Researcher: The target is a response regulator receiver protein from Nitrospirota.
Target sequence: MINEALLKTLTVLYVEDNDLVKRMLTKFLRRRVGNIYDKSNGKEGLDVYVKHQDEIDVVITGIEMPIMSGKEMIERIFEIDQFQPIIITTACRDEEHTSDKVCKNVIKPINEDDLLESIIYCVEKRVSQEISSNVSLAEHV
Starting nanobody: EVQLVESGGGLVQAGESLRLSCAASGSSAPIYFAGWYRQPPGKQREGVAAILSSDRTSYAESVKGRFAISKANAKNTVYLQMNSLRPEDTAVYYCKVYAPRGRYWGQGTQVTVSS

The two are predicted to dock like this:
Amino acid sequence: MINEALLKTLTVLYVEDNDLVKRMLTKFLRRRVGNIYDKSNGKEGLDVYVKHQDEIDVVITGIEMPIMSGKEMIERIFEIDQFQPIIITTACRDEEHTSDKVCKNVIKPINEDDLLESIIYCVEKRVSQEISSNVSLAEHV
Amino acid sequence: EVQLVESGGGLVQAGESLRLSCAASGSSAPIYFAGWYRQPPGKQREGVAAILSSDRTSYAESVKGRFAISKANAKNTVYLQMNSLRPEDTAVYYCKVYAPRGRYWGQGTQVTVSS
């Protein structure tokens, strides 16, 4: 059973350039998570990430987007926090549309329950990394 | 808004035990995920233990077998049982709790273990 209570504590940044896809998945996620920011390209996504970094638990993003691609946005986010939980959504499993550095690569069509389980897994993985490593927990100002 | 109240710290001798508590106030929401972190003198904050959404636990290698994290959902409280304490366990201990609209840190409780 999906841990609904934990989901309600989480903030998601969802970046998707297809307006219909974005509206449909945002509607679903808004009912399930505590908060969601939805953006249409990597530049908007990155701007929100920088502003709300301390709040955002998981980034969900496509790759092929105008202005700034998902890969470019991901690279910039990892410069800020190399352990940021990121989930890529993609139609293609090739290296151009996936990354080994992110928590999960989700191949479309997206199964909604599988996505929720992936969100939970990635948050738990981040916490386990914090506990198992001698990593500095320096906070932003 | 959620406020965390940590308690149970103090001065003890090596080999003794302490039980830390972290209680969420100002909200009736259950604690869904929690962790304990510590900051030793002159060092950066480090992870100690976590209890995950599946009730699975994770421990830093230095405390495995000596510390146990648990939660009491009815009391909105997370505990850290610390057995066989050593001088190197001396630190300010912080709890971290996931609650609606964010993550919250306690103010810290001092644990001092003398030899």
């Amino acid at each position: 059973m999906i841990n609904e209570a934990l989901l309600k504590t989480l903030t998601v940044l969802y970046v998707e350039d297809n307006d219909l896809v974005k509206r449909m998945l945002t509607k679903f996620l808004r009912r399930r998570v505590g908060n969601i920011y939805d953006k249409s390209n990597g530049k908007e996504g990155l701007d929100v990430y920088v502003k709300h970094q301390d709040e955002i638990d998981v980034v969900i993003t496509g790759i092929e987007m105008p202005i700034m691609s998902g890969k470019e946005m991901i690279e910039r986010i990892f410069e800020i926090d190399q352990f940021q939980p990121i989930i890529i959504t993609t139609a293609c499993r090739d290296e151009e549309h996936t990354s080994d550095k992110v928590c999960k690569n989700v191949i479309k069509p997206i199964n909604e329950d599988d996505l929720l389980e992936s969100i939970i897994y990635c948050v738990e993985k981040r916490v386990s990394q914090e506990i198992s490593s001698n990593v500095s927990l320096a906070e932003h100002v | 808004e959620v406020q965390l109240v940590e308690s149970g710290g103090g001065l003890v001798q090596a080999g003794e035990s302490l039980r830390l508590s972290c209680a969420a106030s100002g909200s009736s929401a259950p604690i869904y995920f929690a962790g304990w972190y510590r900051q030793p003198p002159g060092k950066q904050r480090e992870g100690v233990a976590a209890i995950l959404s599946s009730d699975r636990t994770s421990y830093a290698e230095s405390v495995k077998g000596r510390f146990a994290i648990s939660k009491a959902n009815a009391k909105n409280t997370v505990y850290l049982q610390m057995n066989s304490l050593r001088p190197e366990d001396t630190a300010v201990y912080y709890c971290k709790v996931y609650a609606p609209r964010g993550r919250y840190w306690g103010q810290g409780t001092q644990v001092t273990v003398s030899s």
The effects on binding discussed here, like the structures, come from structure-based prediction and have not been measured. Step one is R56->H, in CDR2. What does R56 do before the change?

Modeller: The binder's R56 forms a salt bridge with the target's E124. With H56, computed binding stays about level, so the best design so far is still the starting one. H56 makes no steady contact with the target. Histidine carries much less positive charge than arginine, so the likely inference is that this salt bridge adds little to the prediction.

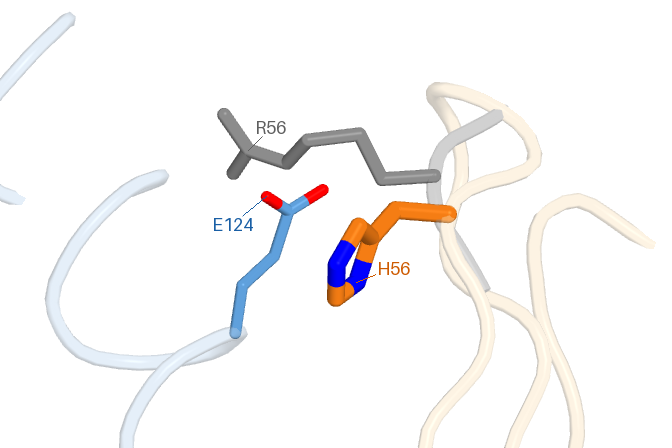
R56->H in close-up, with the old side chain in gray, the new one in orange and the target's E124 in blue. These views use one predicted model apiece and draw its polar contacts as dashes; the description keeps to bonds found in a majority of the models.

Researcher: Next, two mutations together in CDR3: P100->H and R103->V. What do the old residues touch?

Modeller: P100 only grazes the target's K8 and T9. R103 does more: its side chain hydrogen-bonds to the backbone of D54, and it lies against D57 and forms a salt bridge with it. With both mutations in place, computed binding goes down, and the starting design stays in front. Neither H100 nor V103 finds a steady contact. Valine has no charge to offer D57, which probably contributes, but the pair can't tell us how much each mutation matters.

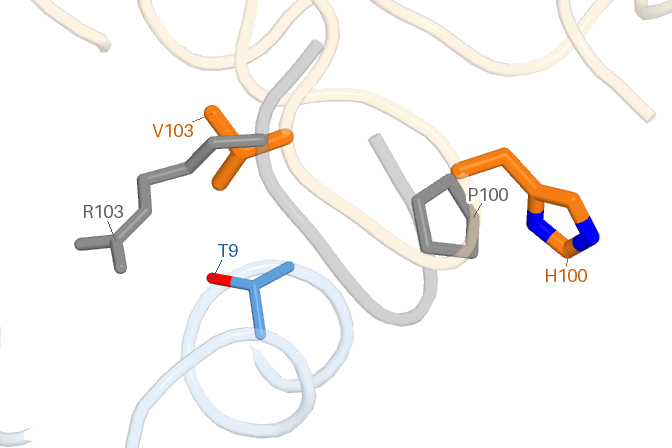
P100->H and R103->V in close-up, with the old binder laid onto the new pose and the target's T9 drawn.

Researcher: Now Y98->E, also in CDR3. What surrounds Y98?

Modeller: The binder's Y98 rests against the target's T9, L10 and V123, a mostly nonpolar patch. The predicted effect of E98 is strongly negative, and the mutation is dropped. The model no longer places the binder with any confidence, so E98's contacts can't be read. A plausible reason is that a negatively charged side chain is a poor match for L10 and V123, where an aromatic ring fits well.

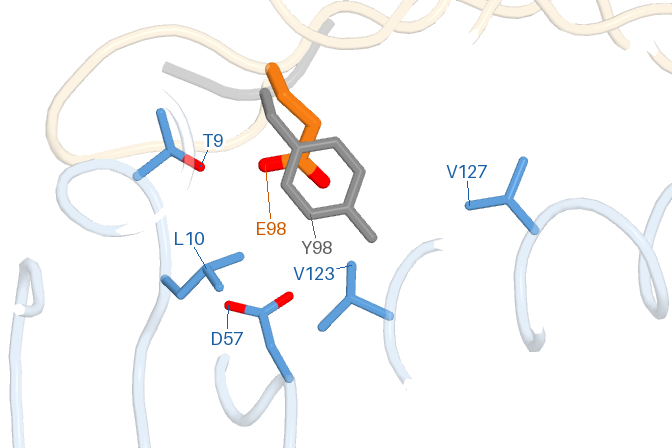
Y98->E in close-up, with the target's T9, L10, D57, V123 and V127 drawn.

Researcher: Back to CDR2 for a double: S53->Y with R56->Y. What is S53's role?

Modeller: S53 is small but busy. Its backbone hydrogen-bonds to the target's N3 and E124, its side chain also hydrogen-bonds to E124, and it sits against L6. R56 has the E124 salt bridge we met in step one. The double mutation is expected to hurt, so the starting design is kept. Y53 still reaches N3 and L6 but loses E124, while Y56 touches nothing steadily. Tyrosine's bulk at 53 may cost the E124 hydrogen bonds, though the two mutations aren't separated here.

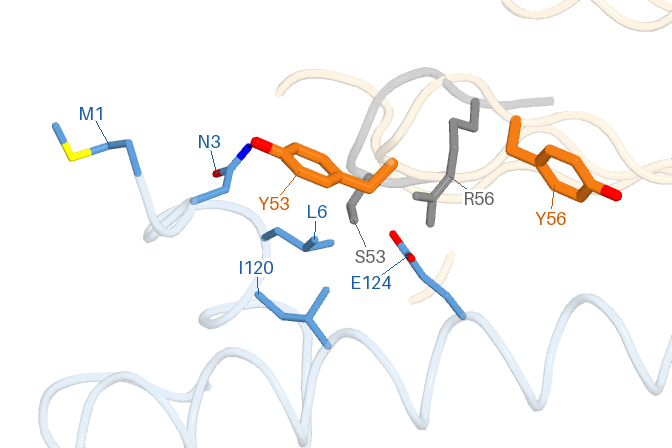
S53->Y and R56->Y in close-up, with the target's M1, N3, L6, I120 and E124 drawn.

Researcher: Then R103->S alone, starting again from the same design. Does a short polar side chain do R103's job?

Modeller: R103 has the D57 salt bridge and the hydrogen bond to D54's backbone to keep up. With serine there, computed binding falls, and the mutation isn't carried forward. S103 has no steady contact with the target; elsewhere, the binder's W105 picks up packing against H140. Serine is uncharged and short, so losing the attraction to D57 is the likely reason.

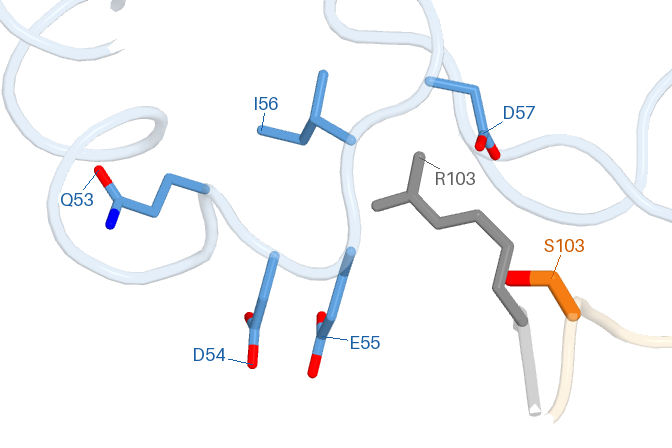
R103->S in close-up, with the target's Q53, D54, E55, I56 and D57 drawn.

Researcher: A99->L is next, a larger nonpolar side chain in CDR3. What is A99 near?

Modeller: Only the target's T9, and that lightly. The predicted effect of leucine is negative, so A99 stays. L99 has the same light touch on T9, and the salt bridge between R56 and E124 disappears. Since R56->H also lost that bridge at no predicted cost, the contacts don't really explain this drop.

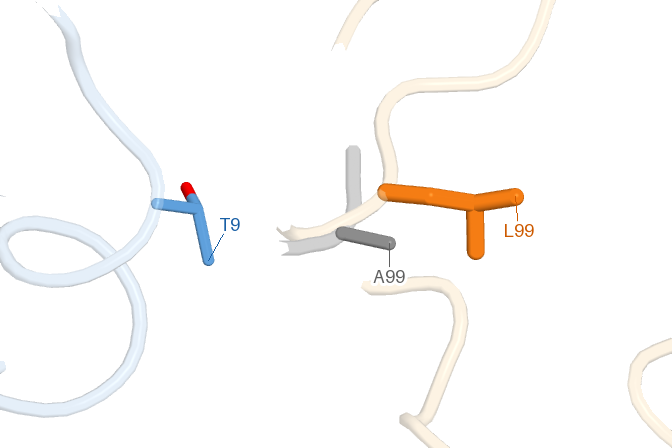
A99->L in close-up, with the target's T9 drawn.

Researcher: K96->R swaps one positive charge for another in CDR3. What is K96 paired with?

Modeller: The target's E130, through a salt bridge. Arginine keeps that bridge, and computed binding is essentially unchanged, so the starting design remains the reference. R96 also comes near the target's R126, a like charge. The simplest inference is that position 96 needs a positive charge facing E130, and either residue supplies it.

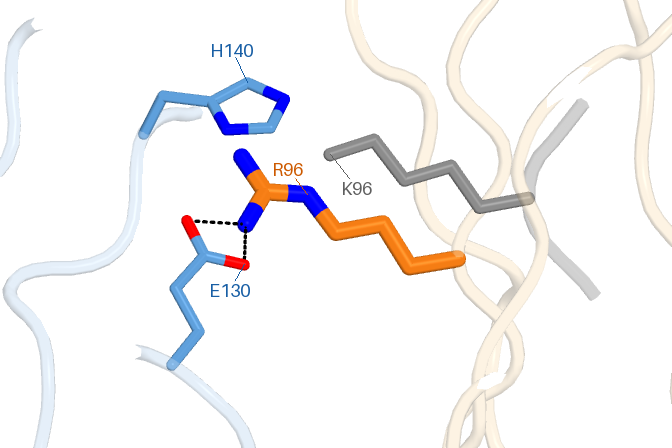
K96->R in close-up, with the target's E130 and H140 drawn.

Researcher: Another pair: Y98->M and R103->L. Both old residues have come up already, Y98 on its nonpolar patch and R103 at D57.

Modeller: This pair comes out about even with the starting design, and it isn't adopted. M98 only lightly touches L6, T9, L10, D57 and V123, and L103 has no steady contact. Methionine is nonpolar, so it may suit the patch far better than glutamate does. Why losing R103's charge isn't penalised here, when R103->S is, the contacts don't say.

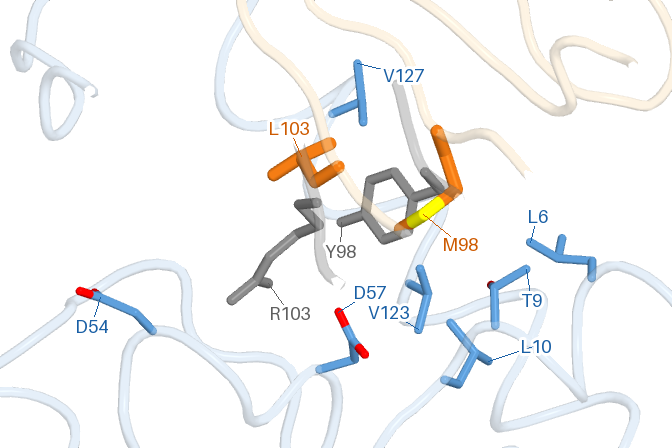
Y98->M and R103->L in close-up, with the target's L6, T9, L10, D54, D57, V123 and V127 drawn.

Researcher: S58->Y puts an aromatic ring at the far end of CDR2. Is S58 in contact?

Modeller: Barely, with the target's S128, I131 and S132. The mutation is predicted to make no real difference, so S58 stays. Y58 does pack against S128, but S53's side-chain hydrogen bond and R56's salt bridge, both to E124, are lost. The gain and the losses may roughly cancel.

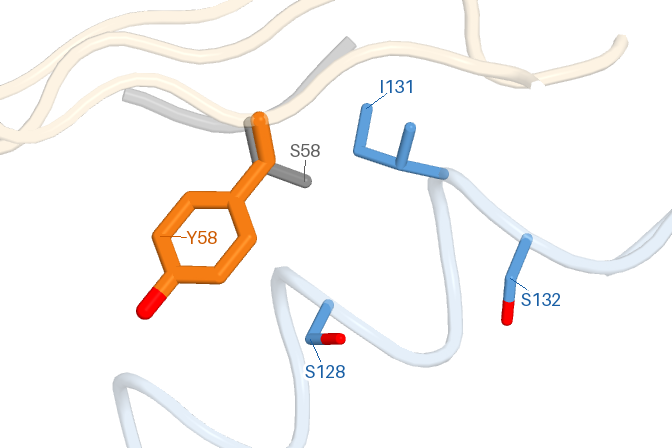
S58->Y in close-up, with the target's S128, I131 and S132 drawn.

Researcher: What about G102->D in CDR3, a charged side chain where there was none?

Modeller: G102 just brushes the target's T9. Aspartate is expected to hurt, and the mutation is left out. D102 makes no steady contact, and Y98 no longer packs against L10. K96->R lost that same packing without a predicted penalty, so the contacts leave this result unexplained.

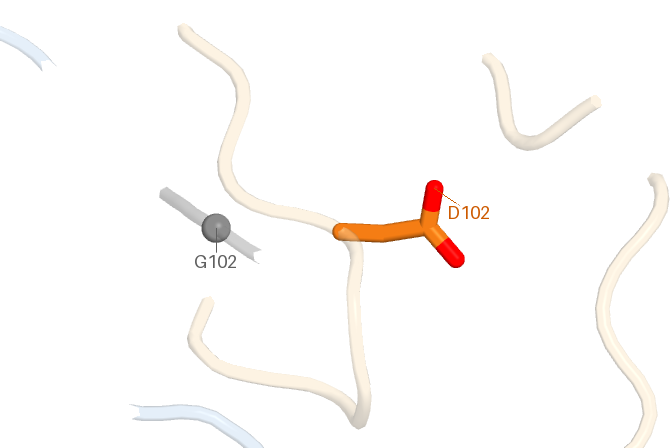
G102->D in close-up, with the old binder laid onto the new pose and no target residue close enough to be drawn.

Researcher: On to CDR1, with Y32->Q. What does Y32 hold?

Modeller: It lies against the target's A5, L6 and T9. With glutamine, computed binding goes up, and Q32 is carried forward into a new best design so far. Q32 covers the same three residues, and Y98 now also reaches V127. That isn't enough to account for the gain; all we can say is that an aromatic ring isn't needed at 32.

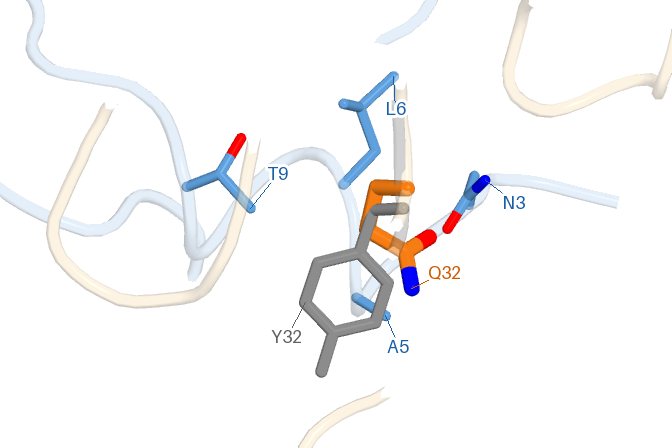
Y32->Q in close-up, with the target's N3, A5, L6 and T9 drawn.

Researcher: With Q32 in place, the next step combines S53->T and P100->G.

Modeller: S53 still hydrogen-bonds to the target's E124, and P100 still only skims K8 and T9. The predicted effect of the pair is positive, so both mutations are kept. T53 holds the E124 hydrogen bond, and G100 lightly touches A5, K8 and T9. The binder's R101 now sits near K8, a like charge. Threonine keeps serine's hydroxyl and adds a little nonpolar surface, which may help, but the credit can't be divided between the two.

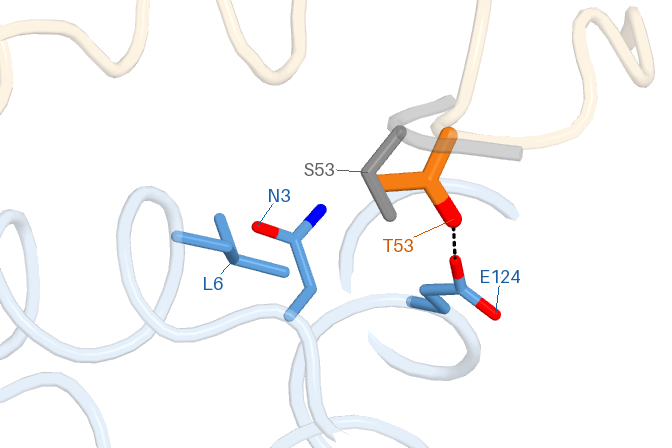
S53->T in close-up, with the target's N3, L6 and E124 drawn.

Researcher: Now F33->I in CDR1, replacing an aromatic side chain with a smaller, branched one. What does F33 pack against?

Modeller: The target's L6, V123 and E124. Isoleucine is expected to help, and I33 joins the best design so far. It keeps L6 and E124 and exchanges V123 for V127. A compact nonpolar side chain probably matches these aliphatic neighbours well.

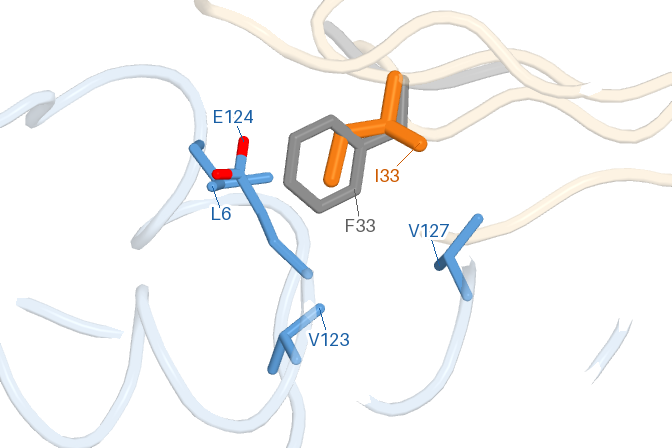
F33->I in close-up, with the target's L6, V123, E124 and V127 drawn.

Researcher: A50->L enlarges a nonpolar residue in CDR2. Where is A50?

Modeller: Against the target's I131. Leucine leaves computed binding about where it was, so A50 is retained. L50 spreads over V127, S128 and I131, but I33 loses E124, L52 loses V127 and T53 loses L6. The extra packing seems to be paid for by its neighbours.

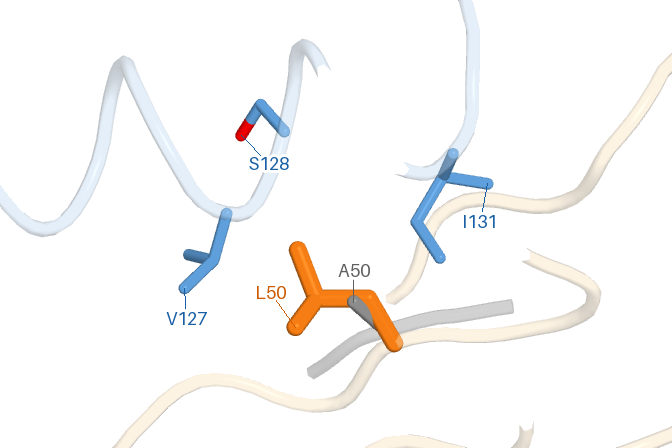
A50->L in close-up, with the target's V127, S128 and I131 drawn.

Researcher: A99->V and R101->I come together in CDR3. What does R101 contribute at this stage?

Modeller: Its side chain hydrogen-bonds to the backbone of the target's G34, but it also sits near the positive K8. A99 still only grazes T9. No clear change is predicted for the pair, and neither mutation is adopted. V99 grazes T9 as before, and I101 lightly touches K8 and T9. Losing the hydrogen bond and losing the like-charge contact may offset each other.

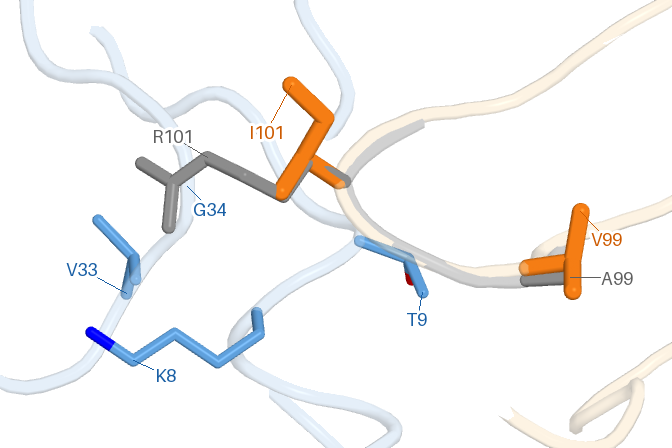
A99->V and R101->I in close-up, with the target's K8, T9, V33 and G34 drawn.

Researcher: And Q32->E, which puts a negative charge at the CDR1 position changed earlier?

Modeller: Q32 now hydrogen-bonds to the target's N3 and packs against A5 and L6. E32 does exactly the same, and the prediction barely moves, so Q32 stays. The added charge appears to find nothing there that rewards or punishes it.

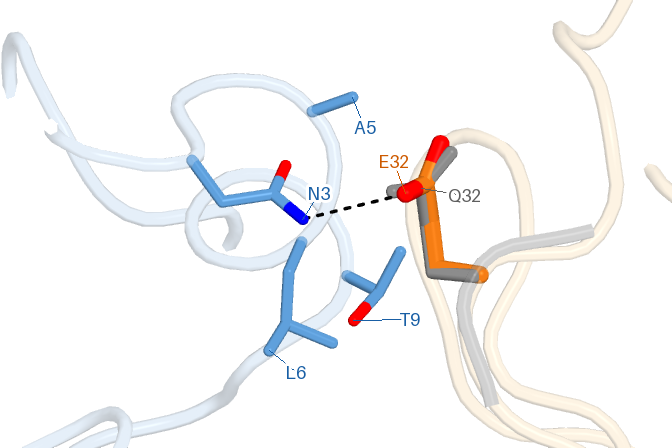
Q32->E in close-up, with the target's N3, A5, L6 and T9 drawn.

Researcher: That was the last step. Which design finishes in front?

Modeller: The one carrying Y32->Q, F33->I, S53->T and P100->G. Its computed binding is far better than the starting design's, and its interface is modelled with confidence, though whether it really binds is unknown.
Final design: EVQLVESGGGLVQAGESLRLSCAASGSSAPIQIAGWYRQPPGKQREGVAAILTSDRTSYAESVKGRFAISKANAKNTVYLQMNSLRPEDTAVYYCKVYAGRGRYWGQGTQVTVSS

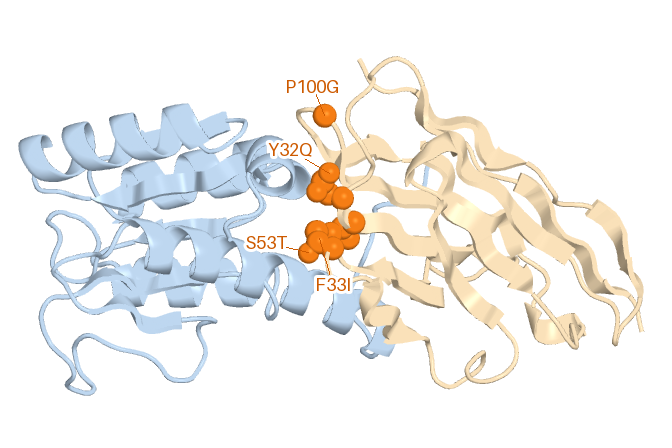
The whole final complex, with the target in pale blue, the binder in pale orange and the side chains that differ from the start shown as orange spheres.

Researcher: So what does this target want from a binder?

Modeller: The predictions favor a nonpolar centre with charges placed around it.

At 98, a large nonpolar or aromatic side chain suits the target's L10 and V123, and an acid is the thing to avoid. At 33, compact isoleucine is favored over phenylalanine against L6 and V127. Position 32 does better with glutamine than tyrosine, and glutamate does as well as glutamine.

At 53, a small hydroxyl side chain keeps the hydrogen bond to E124. Threonine came with P100->G and the unfavorable tyrosine with R56->Y, so that lesson is tentative.

For charge, 96 should be positive to face E130. Arginine at 103 is the safer choice opposite D57, since serine alone is expected to hurt, although leucine paired with Y98->M is not. The salt bridge from R56 to E124 looks dispensable, as histidine costs nothing there.

Extra bulk at 50 or 58 brings no predicted gain. Leucine at 99 and aspartate at 102 are best avoided, even though the contacts don't show why. Y37, R45 and L52 also touch the target in the final model, but no step tests them.